Designing a minibinder against FabZ

The target is bacterial 3-hydroxyacyl-[acyl-carrier-protein] dehydratase FabZ, an enzyme of fatty acid synthesis.

Target sequence: MLDSAAIRRTIPHRAPFLLVDQILELEPSKRILGTRDVRMDDPWLSGHFPGFPVMPGVLIVEALAQTAAVLMMYDQDMPGKFPFFAGIDKARFRRPVVPGDRLHLELTVLKQRPGSSKLQGVARVGDDVAAQAEMLAVLRQAD

The starting binder has 67 residues and forms two helices joined by a loop.

Starting sequence: SEAVRRIRNWLKLIRDELAEEERAFEAAVANARGDAHRREIERRFGRLKATFEELIRVYEEKLAAAQ

Structure prediction before any mutation:
Amino acid sequence: MLDSAAIRRTIPHRAPFLLVDQILELEPSKRILGTRDVRMDDPWLSGHFPGFPVMPGVLIVEALAQTAAVLMMYDQDMPGKFPFFAGIDKARFRRPVVPGDRLHLELTVLKQRPGSSKLQGVARVGDDVAAQAEMLAVLRQAD
Amino acid sequence: SEAVRRIRNWLKLIRDELAEEERAFEAAVANARGDAHRREIERRFGRLKATFEELIRVYEEKLAAAQ
């Protein structure tokens, strides 16, 4: 649905800090599904586990946050406002994520108020949940 | 406020994870098998640290905007 070029037009994040590769599904104000292929040459791979490079857990959650930002920006027909992540809560890490894994990054809107949304984020490799977190996104004035 | 508290908690988790990576880096350097191996360890950690520092900067900016 959205390729890397479309994502870069939607959110300001850039390599090596851009952590979502494409958007497969997007339901306005409801749900988004993105992907991230984890690569051996990713610069943020943990190197202190010999023979076991892993994606740090906080970066998995950041990938979820960037995917949520795409959903929030998709609905931005409100002049001068941008989504801010105002908080991440209930982060849980369930399995290591390694080079060769494809993350599926799913965000679901749990509650929506004027100017803010609470979302559930779940990152999966195949059927396995790798990480999950709740996110509070707030629309903020650009100036 | 709740926004400020949540951002602070997330920054703490990011900083704690970076501190753990820093300790592992120091141990790896101490056990390096020569100069080439040591330089590789330093290069890997340098790239990881830069990513974490960018993440911290992003959320510090959000914290400032929320206050």
């Amino acid at each position: 649905m959205l390729d890397s070029a479309a994502i870069r037009r939607t959110i300001p994040h850039r390599a090596p800090f851009l952590l979502v590769d494409q958007i497969l599904e997007l339901e306005p104000s409801k749900r988004i599904l993105g992907t991230r292929d984890v690569r051996m040459d990713d610069p943020w791979l943990s190197g202190h586990f010999p023979g076991f490079p892993v994606m740090p857990g906080v970066l998995i959650v950041e990938a979820l946050a960037q995917t949520a930002a795409v959903l929030m920006m998709y609905d931005q027909d409100m002049p001068g406002k941008f989504p801010f992540f105002a908080g991440i809560d209930k982060a849980r890490f369930r399995r290591p994520v390694v080079p060769g894994d494809r993350l599926h990054l799913e965000l679901t809107v749990l509650k929506q108020r004027p100017g803010s949304s609470k979302l559930q984020g779940v990152a999966r490799v195949g059927d396995d949940v790798a990480a999950q977190a709740e996110m509070l996104a707030v629309l903020r004035q650009a100036d | 406020s709740e926004a400020v508290r949540r951002i602070r908690n997330w920054l703490k988790l990011i900083r704690d994870e970076l501190a753990e990576e820093e300790r592992a880096f120091e141990a790896a350097v101490a056990n390096a098998r020569g100069d080439a191996h040591r330089r590789e360890i330093e290069r890997r950690f340098g790239r990881l640290k830069a990513t974490f520092e960018e993440l911290i900067r992003v959320y510090e900016e959000k914290l400032a905007a929320a206050q």

The site on FabZ includes a helix bearing Gly57, Val58, Leu59, Val61 and Glu62, a strand running from Phe84 to Asp89, and loops carrying Phe17, Pro43 to Phe49, and Pro56. All structures and effects on binding described here are computed predictions, not laboratory measurements. Each round edits the best design so far, the incumbent, and is ranked against it.

Round 1. What happens when the binder's tryptophan 10 goes to arginine and phenylalanine 52 to leucine? Result: the variant ranks far lower, and no reliable complex is predicted. In the incumbent, Trp10 on the first helix lies against the target's Val58, Val61 and Ile88, while Phe52 on the second covers the target's Pro56 and Val58. A charge probably suits this greasy patch poorly, and leucine offers less surface than a ring, but either edit could be responsible.

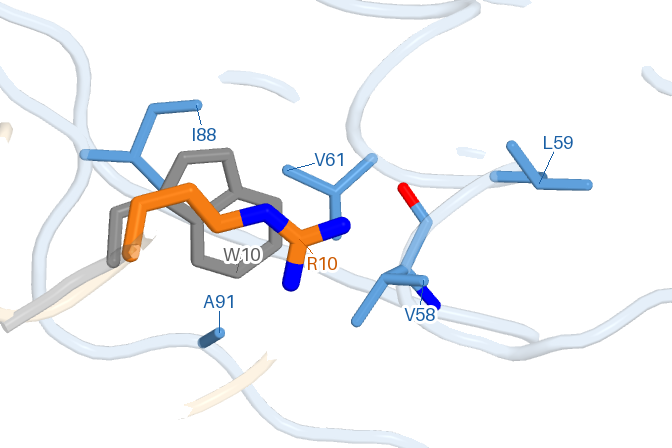
Tryptophan 10 to arginine, overlaid on the earlier pose near target Val58, Val61 and Ile88, with the old side chain gray, the new one orange and target residues blue. Only one of the repeated predictions is pictured each time, with dashes for its possible hydrogen bonds; some don't hold up in repeat predictions, and the text doesn't count them.

Round 2. How does the binder fare with glutamate 17 to aspartate, arginine 44 to leucine and leucine 48 to methionine? Result: it ranks far lower, with its placement uncertain. The incumbent's Glu17, on the first helix, hydrogen bonds to the backbone of target Gly57 and Val58. Aspartate keeps the charge but may be too short to reach. On the second helix, Leu48 rests on target Trp44 and Ser46, and Arg44 only grazes target Pro43. The edits' separate effects are unknown.

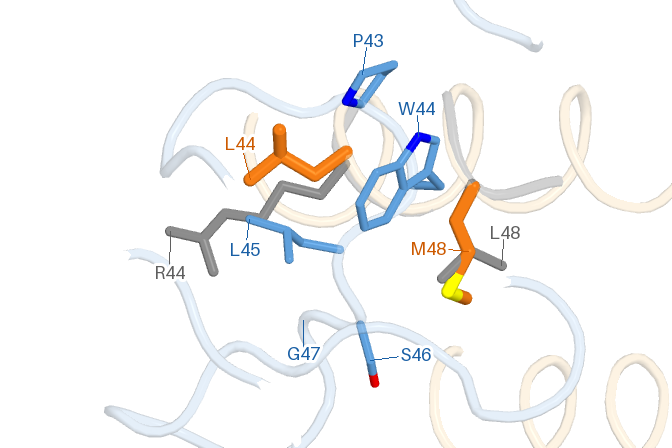
Leucine 48 to methionine and arginine 44 to leucine, overlaid on the earlier pose beside target Pro43, Trp44 and Ser46.

Round 3. What follows from changing the binder's glutamate 21 to asparagine and arginine 44 to tyrosine? Result: a far lower rank and no dependable binding position. Glu21, on the first helix, hydrogen bonds to Ser46 and His48 in the target's loop. The shorter, neutral asparagine may not maintain those bonds, although the new ring at position 44 could also interfere.

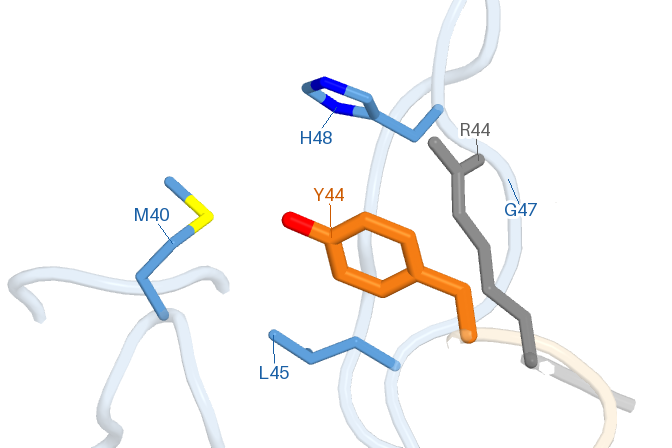
Arginine 44 to tyrosine, shown with target Leu45, Gly47 and His48.

Round 4. Where does the binder rank with isoleucine 14 to methionine, glutamate 17 to valine and alanine 66 to tyrosine? Result: far lower, without a trustworthy docked structure. In the incumbent, Ile14 leans on target Val58, while Ala66, near the binder's end, has no regular partner. Valine's side chain cannot accept the hydrogen bonds that Glu17 takes from the target backbone, which makes it a plausible culprit, though it is not tested alone.

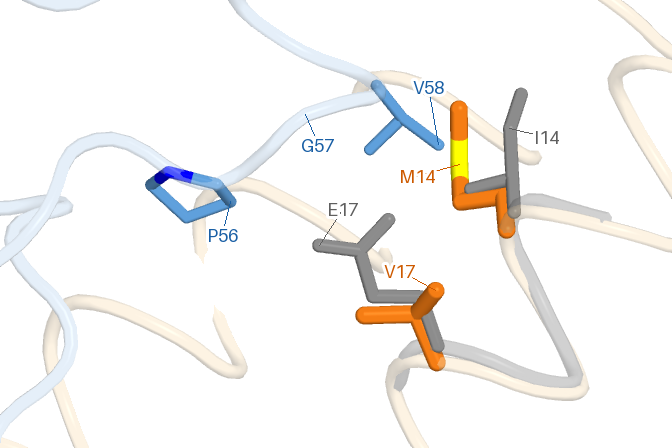
Glutamate 17 to valine and isoleucine 14 to methionine, overlaid on the earlier pose by target Pro56, Gly57 and Val58.

Round 5. What do leucine 13 to isoleucine and alanine 24 to proline do in the binder's first helix? Result: the variant ranks about level, and the incumbent stays. Position 13 merely brushes target Val58 with either side chain. Pro24 gives up the contact Ala24 makes with target His48, which suggests that this contact contributes little, even though proline also tends to disturb a helix.

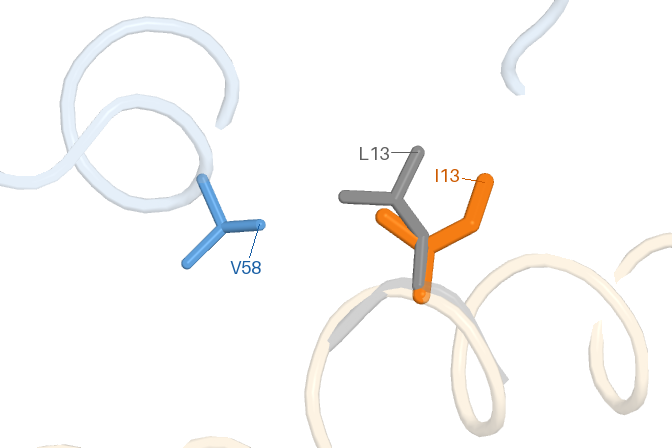
Leucine 13 to isoleucine, next to target Val58.

Round 6. What if the binder's alanine 3 goes to valine, glutamate 21 to tyrosine and leucine 55 to tryptophan? Result: the design ranks far lower, and the prediction cannot place it with confidence. The incumbent's Leu55, on the second helix, fits among target Phe17, Val58 and Glu62, where tryptophan may be too bulky. Tyrosine also removes the carboxylate that bonds to target Ser46 and His48. Ala3 hardly meets target Ala86, so it seems a less likely cause.

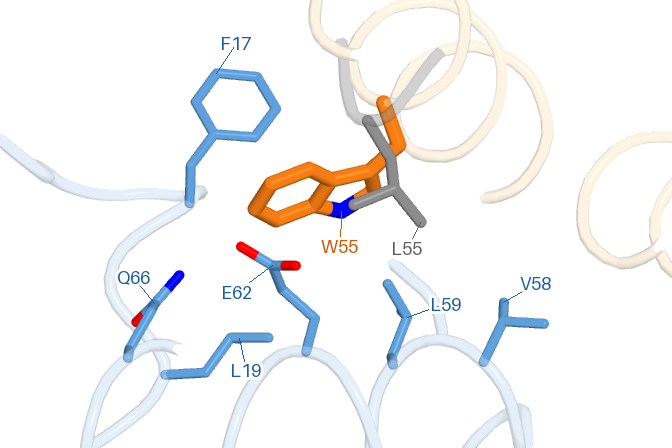
Leucine 55 to tryptophan, among target Phe17, Val58, Leu59 and Glu62.

Round 7. How do arginine 6 to leucine and glutamate 54 to arginine affect the binder? Result: the pair ranks far higher and is carried into a new incumbent. Near the start of the first helix, Arg6 lay against target Ala86 and Gly87, whereas Leu6 sits on Gly87 and Asp89. A compact nonpolar side chain may settle better where glycine leaves the strand exposed. On the second helix, position 54 reverses its charge but still touches target Phe17, whose ring could suit an arginine. Neither edit can be credited alone.

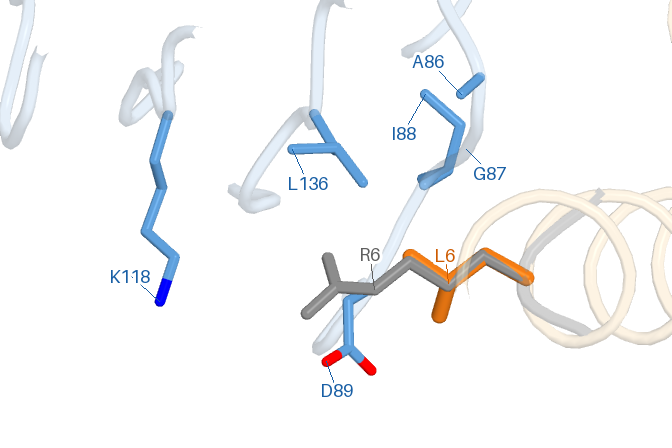
Arginine 6 to leucine, beside target Ala86, Gly87, Ile88 and Asp89.

Round 8. What comes of changing the binder's leucine 6 to isoleucine, glutamate 17 to phenylalanine and valine 58 to leucine? Result: this version ranks far lower and has no convincing bound arrangement. Phenylalanine cannot reproduce Glu17's hydrogen bond to the backbone of target Val58. The other edits reshape nonpolar contacts, those of Leu6 with target Gly87 and Asp89 and of the binder's own Val58 with target Phe17, so poorer fit may contribute too.

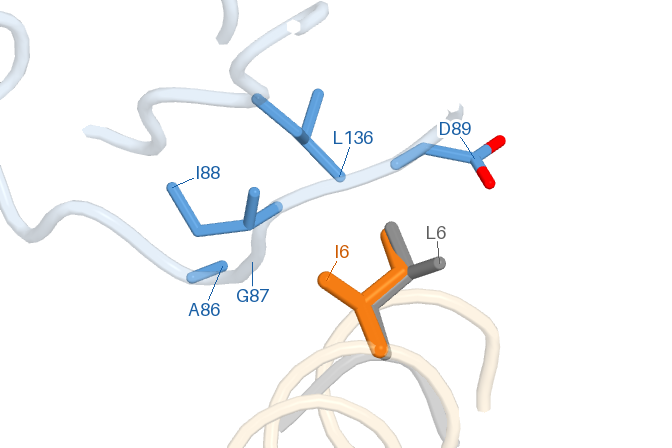
Leucine 6 to isoleucine, overlaid on the earlier pose along target Gly87, Ile88 and Asp89.

Round 9. How does the binder's second helix respond to arginine 47 to isoleucine, leucine 48 to isoleucine and leucine 55 to lysine? Result: the variant ranks far lower, with its position on FabZ unresolved. The incumbent's Arg47 and Leu48 meet the target loop at Pro43, Trp44 and Ser46, and isoleucine's branching close to the backbone may fit there less well. Lysine could in principle pair with target Glu62, but it also brings a charge near the nonpolar Phe17 and Val58.

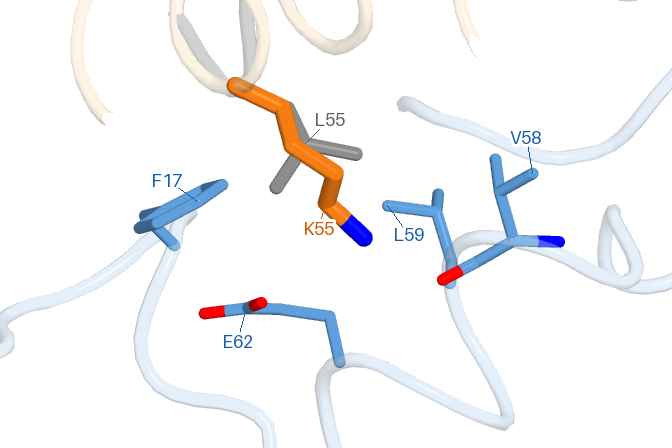
Leucine 55 to lysine, overlaid on the earlier pose with target Phe17, Val58, Leu59 and Glu62.

Round 10. What is the effect of leucine 55 to methionine and lysine 62 to arginine in the binder? Result: it ranks lower. Met55 keeps contact with target Val58 and Glu62 but trades Phe17 for Leu59. Arg62, late in the second helix, touches target Phe84 just as lysine does. Leucine's shape may suit position 55 best of those tried, though the arginine could share the blame.

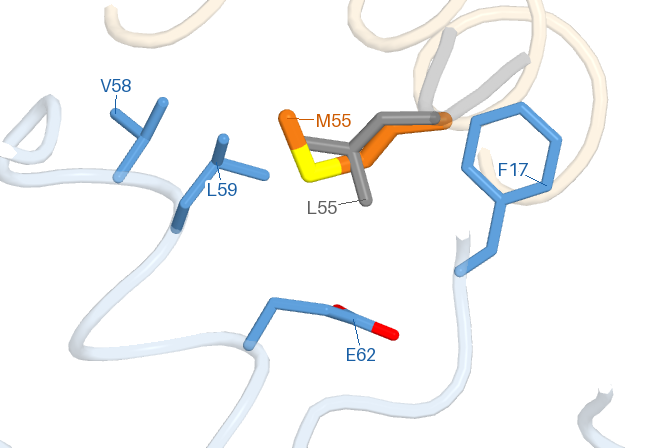
Leucine 55 to methionine, facing target Phe17, Val58, Leu59 and Glu62.

Round 11. What happens with the binder's glutamate 17 to arginine and lysine 62 to leucine? Result: the rank is far lower. Arg17 lies against target Pro56 and lacks glutamate's hydrogen bond to the backbone of Val58. The binder shifts, and its Leu55 leaves target Val58, while Leu62 still reaches target Phe84. Backbone NH groups at the start of a helix welcome a negatively charged acceptor, so a positive donor is probably a mismatch here.

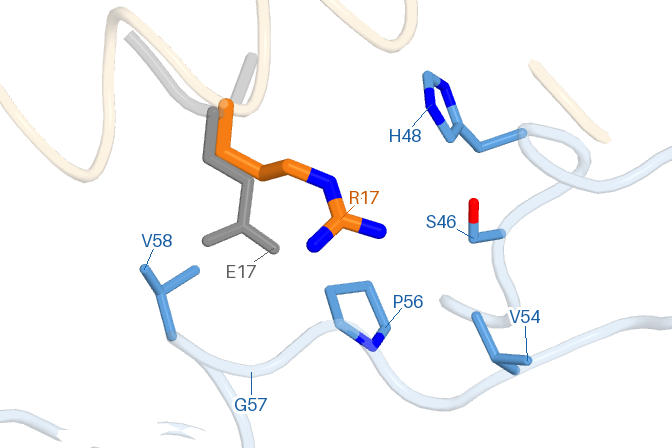
Glutamate 17 to arginine, near target Pro56, Gly57 and Val58.

Round 12. Where do isoleucine 7 to leucine and leucine 48 to methionine leave the binder? Result: they rank it lower. Position 7, on the first helix, touches target Ala86 either way. Met48 retains the backbone hydrogen bond to target Pro43 and the contact with Trp44, but neither it nor the binder's Glu21 now nestles against target Ser46. A looser fit along this loop is one possible explanation.

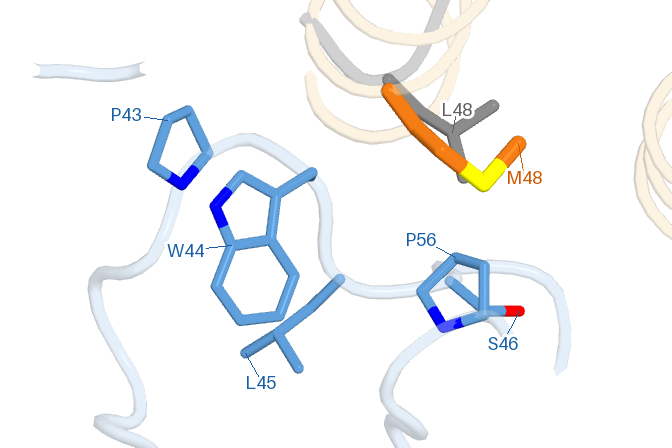
Leucine 48 to methionine, beside target Pro43, Trp44 and Ser46.

Round 13. What do the binder's tryptophan 10 to phenylalanine and tyrosine 59 to lysine bring? Result: the design ranks higher and becomes the incumbent, keeping both edits. Phe10 stays on target Val61 and Ile88 and exchanges Val58 for Glu62. On the second helix, Lys59 replaces tyrosine's hydrogen bond to target Glu62 with a salt bridge. The binder's Leu6 gains packing and a backbone hydrogen bond with target Ile88, and Ile7 moves from target Ala86 to Phe85. Meanwhile Leu48 loses its backbone bond to target Pro43, and Leu55 its contact with target Val58. The smaller ring may let the helix sit closer to the strand, and the charge pair may help, but their shares are unknown.

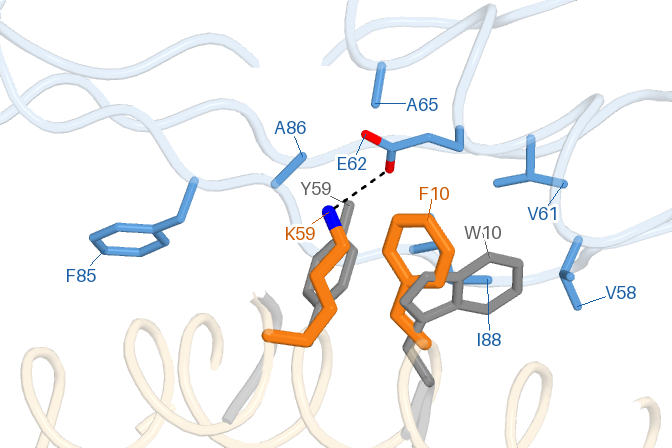
Tryptophan 10 to phenylalanine and tyrosine 59 to lysine, around target Val61, Glu62 and Ile88.

Round 14. How does the binder do with asparagine 9 to methionine and glutamate 17 to serine? Result: it ranks far lower, and no credible complex emerges. Both edits remove side chains that hydrogen bond to the target's backbone, Asn9 at Ile88 and Glu17 at Gly57 and Val58. Methionine is a poor hydrogen bond partner, and serine is probably too short to stand in for glutamate.

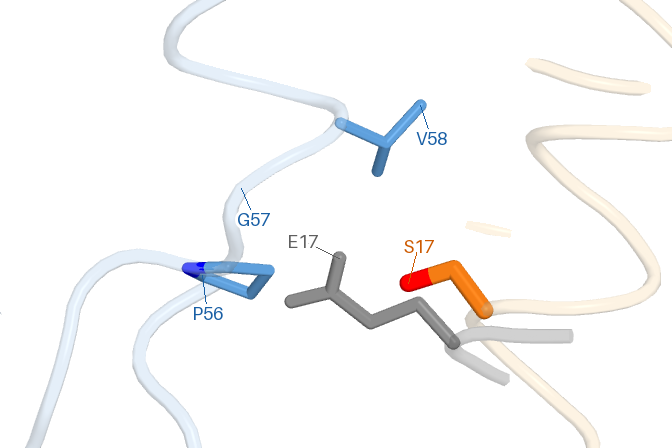
Glutamate 17 to serine, overlaid on the earlier pose by target Pro56, Gly57 and Val58.

Round 15. What if the binder's glutamate 20 and glutamate 21 both go to leucine? Result: the variant ranks far lower. Glu20 only skims target His48, and Leu20 finds no lasting partner. Leu21 loses glutamate's hydrogen bond to target Ser46 and scarcely reaches that residue. The binder's Ala28 picks up target Phe49 as Ala24 lets go of target His48. Together with rounds 3 and 6, this suggests that the loop prefers a long, charged acceptor at position 21.

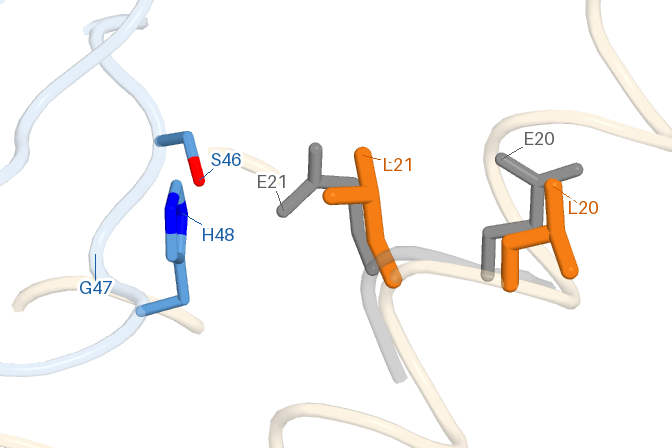
Glutamate 21 to leucine and glutamate 20 to leucine, next to target Ser46, Gly47 and His48.

Round 16. How does the binder rank with arginine 8 to glutamate, arginine 33 to proline and lysine 62 to serine? Result: higher, and all three edits pass into the new incumbent. In the binder's loop, Pro33 meets target Phe49, where arginine had no steady contact. Proline often stacks well on aromatic rings and may also stiffen the loop. Nearby, the binder's His37 joins it on Phe49, and Ala28 takes over from Ala24 on target His48. Ser62 touches target Phe85 as lysine did, and position 8 stays clear of the target, so contacts explain no benefit from those two edits.

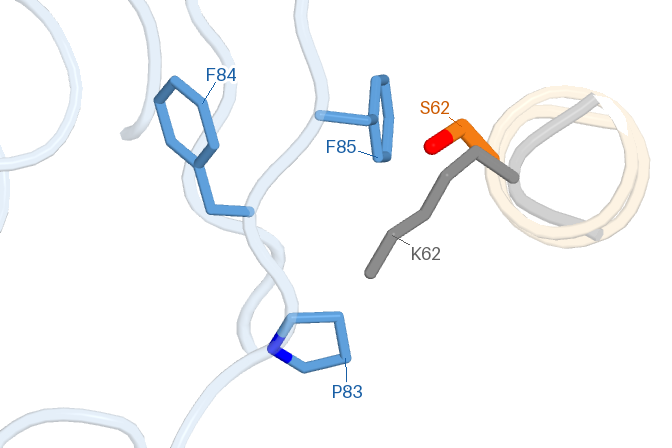
Lysine 62 to serine, beside target Pro83, Phe84 and Phe85.

The best design overall is that of round 16. It carries Leu6, Glu8, Phe10, Pro33, Arg54, Lys59 and Ser62, ranks far higher than the start, and has a confidently predicted interface.

Final sequence: SEAVRLIENFLKLIRDELAEEERAFEAAVANAPGDAHRREIERRFGRLKATFERLIRVKEESLAAAQ

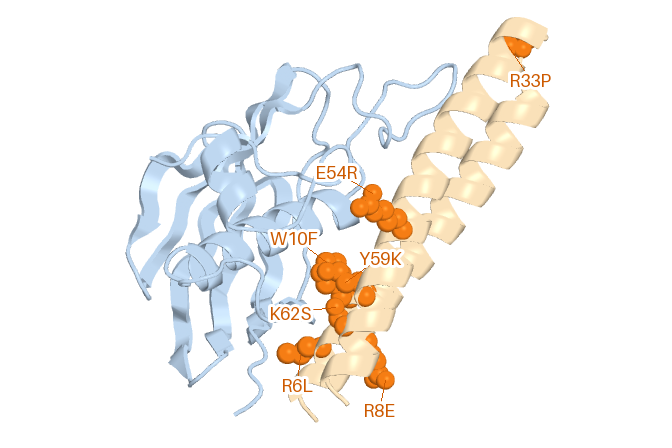
The whole final complex, with the target pale blue, the binder pale orange and side chains that differ from the start as orange spheres.

What does FabZ want from a binder? Since the edits come in groups, preferences at single positions are inferences. The predictions favor glutamate at binder position 17, reaching the backbone of target Gly57 and Val58, and at position 21, bonding to target Ser46. Every variant replacing either ranks far lower.

Around these anchors, the predictions favor well-fitted nonpolar side chains: the binder's Leu6 on the strand at target Gly87 to Asp89, Phe10 on target Val61 and Ile88, Ile14 and Phe52 on target Val58, Leu48 on target Trp44 and Ser46, and Leu55 beside target Glu62. The higher-ranking designs also pair Lys59 with target Glu62, Arg54 with target Phe17, and Pro33 with target Phe49, and retain Asn9's bond to the backbone of target Ile88. The predictions argue against shortening the two glutamates or removing their negative charge, putting a charge at position 10 or 55, and replacing the leucines at 48 and 55, even with similar side chains.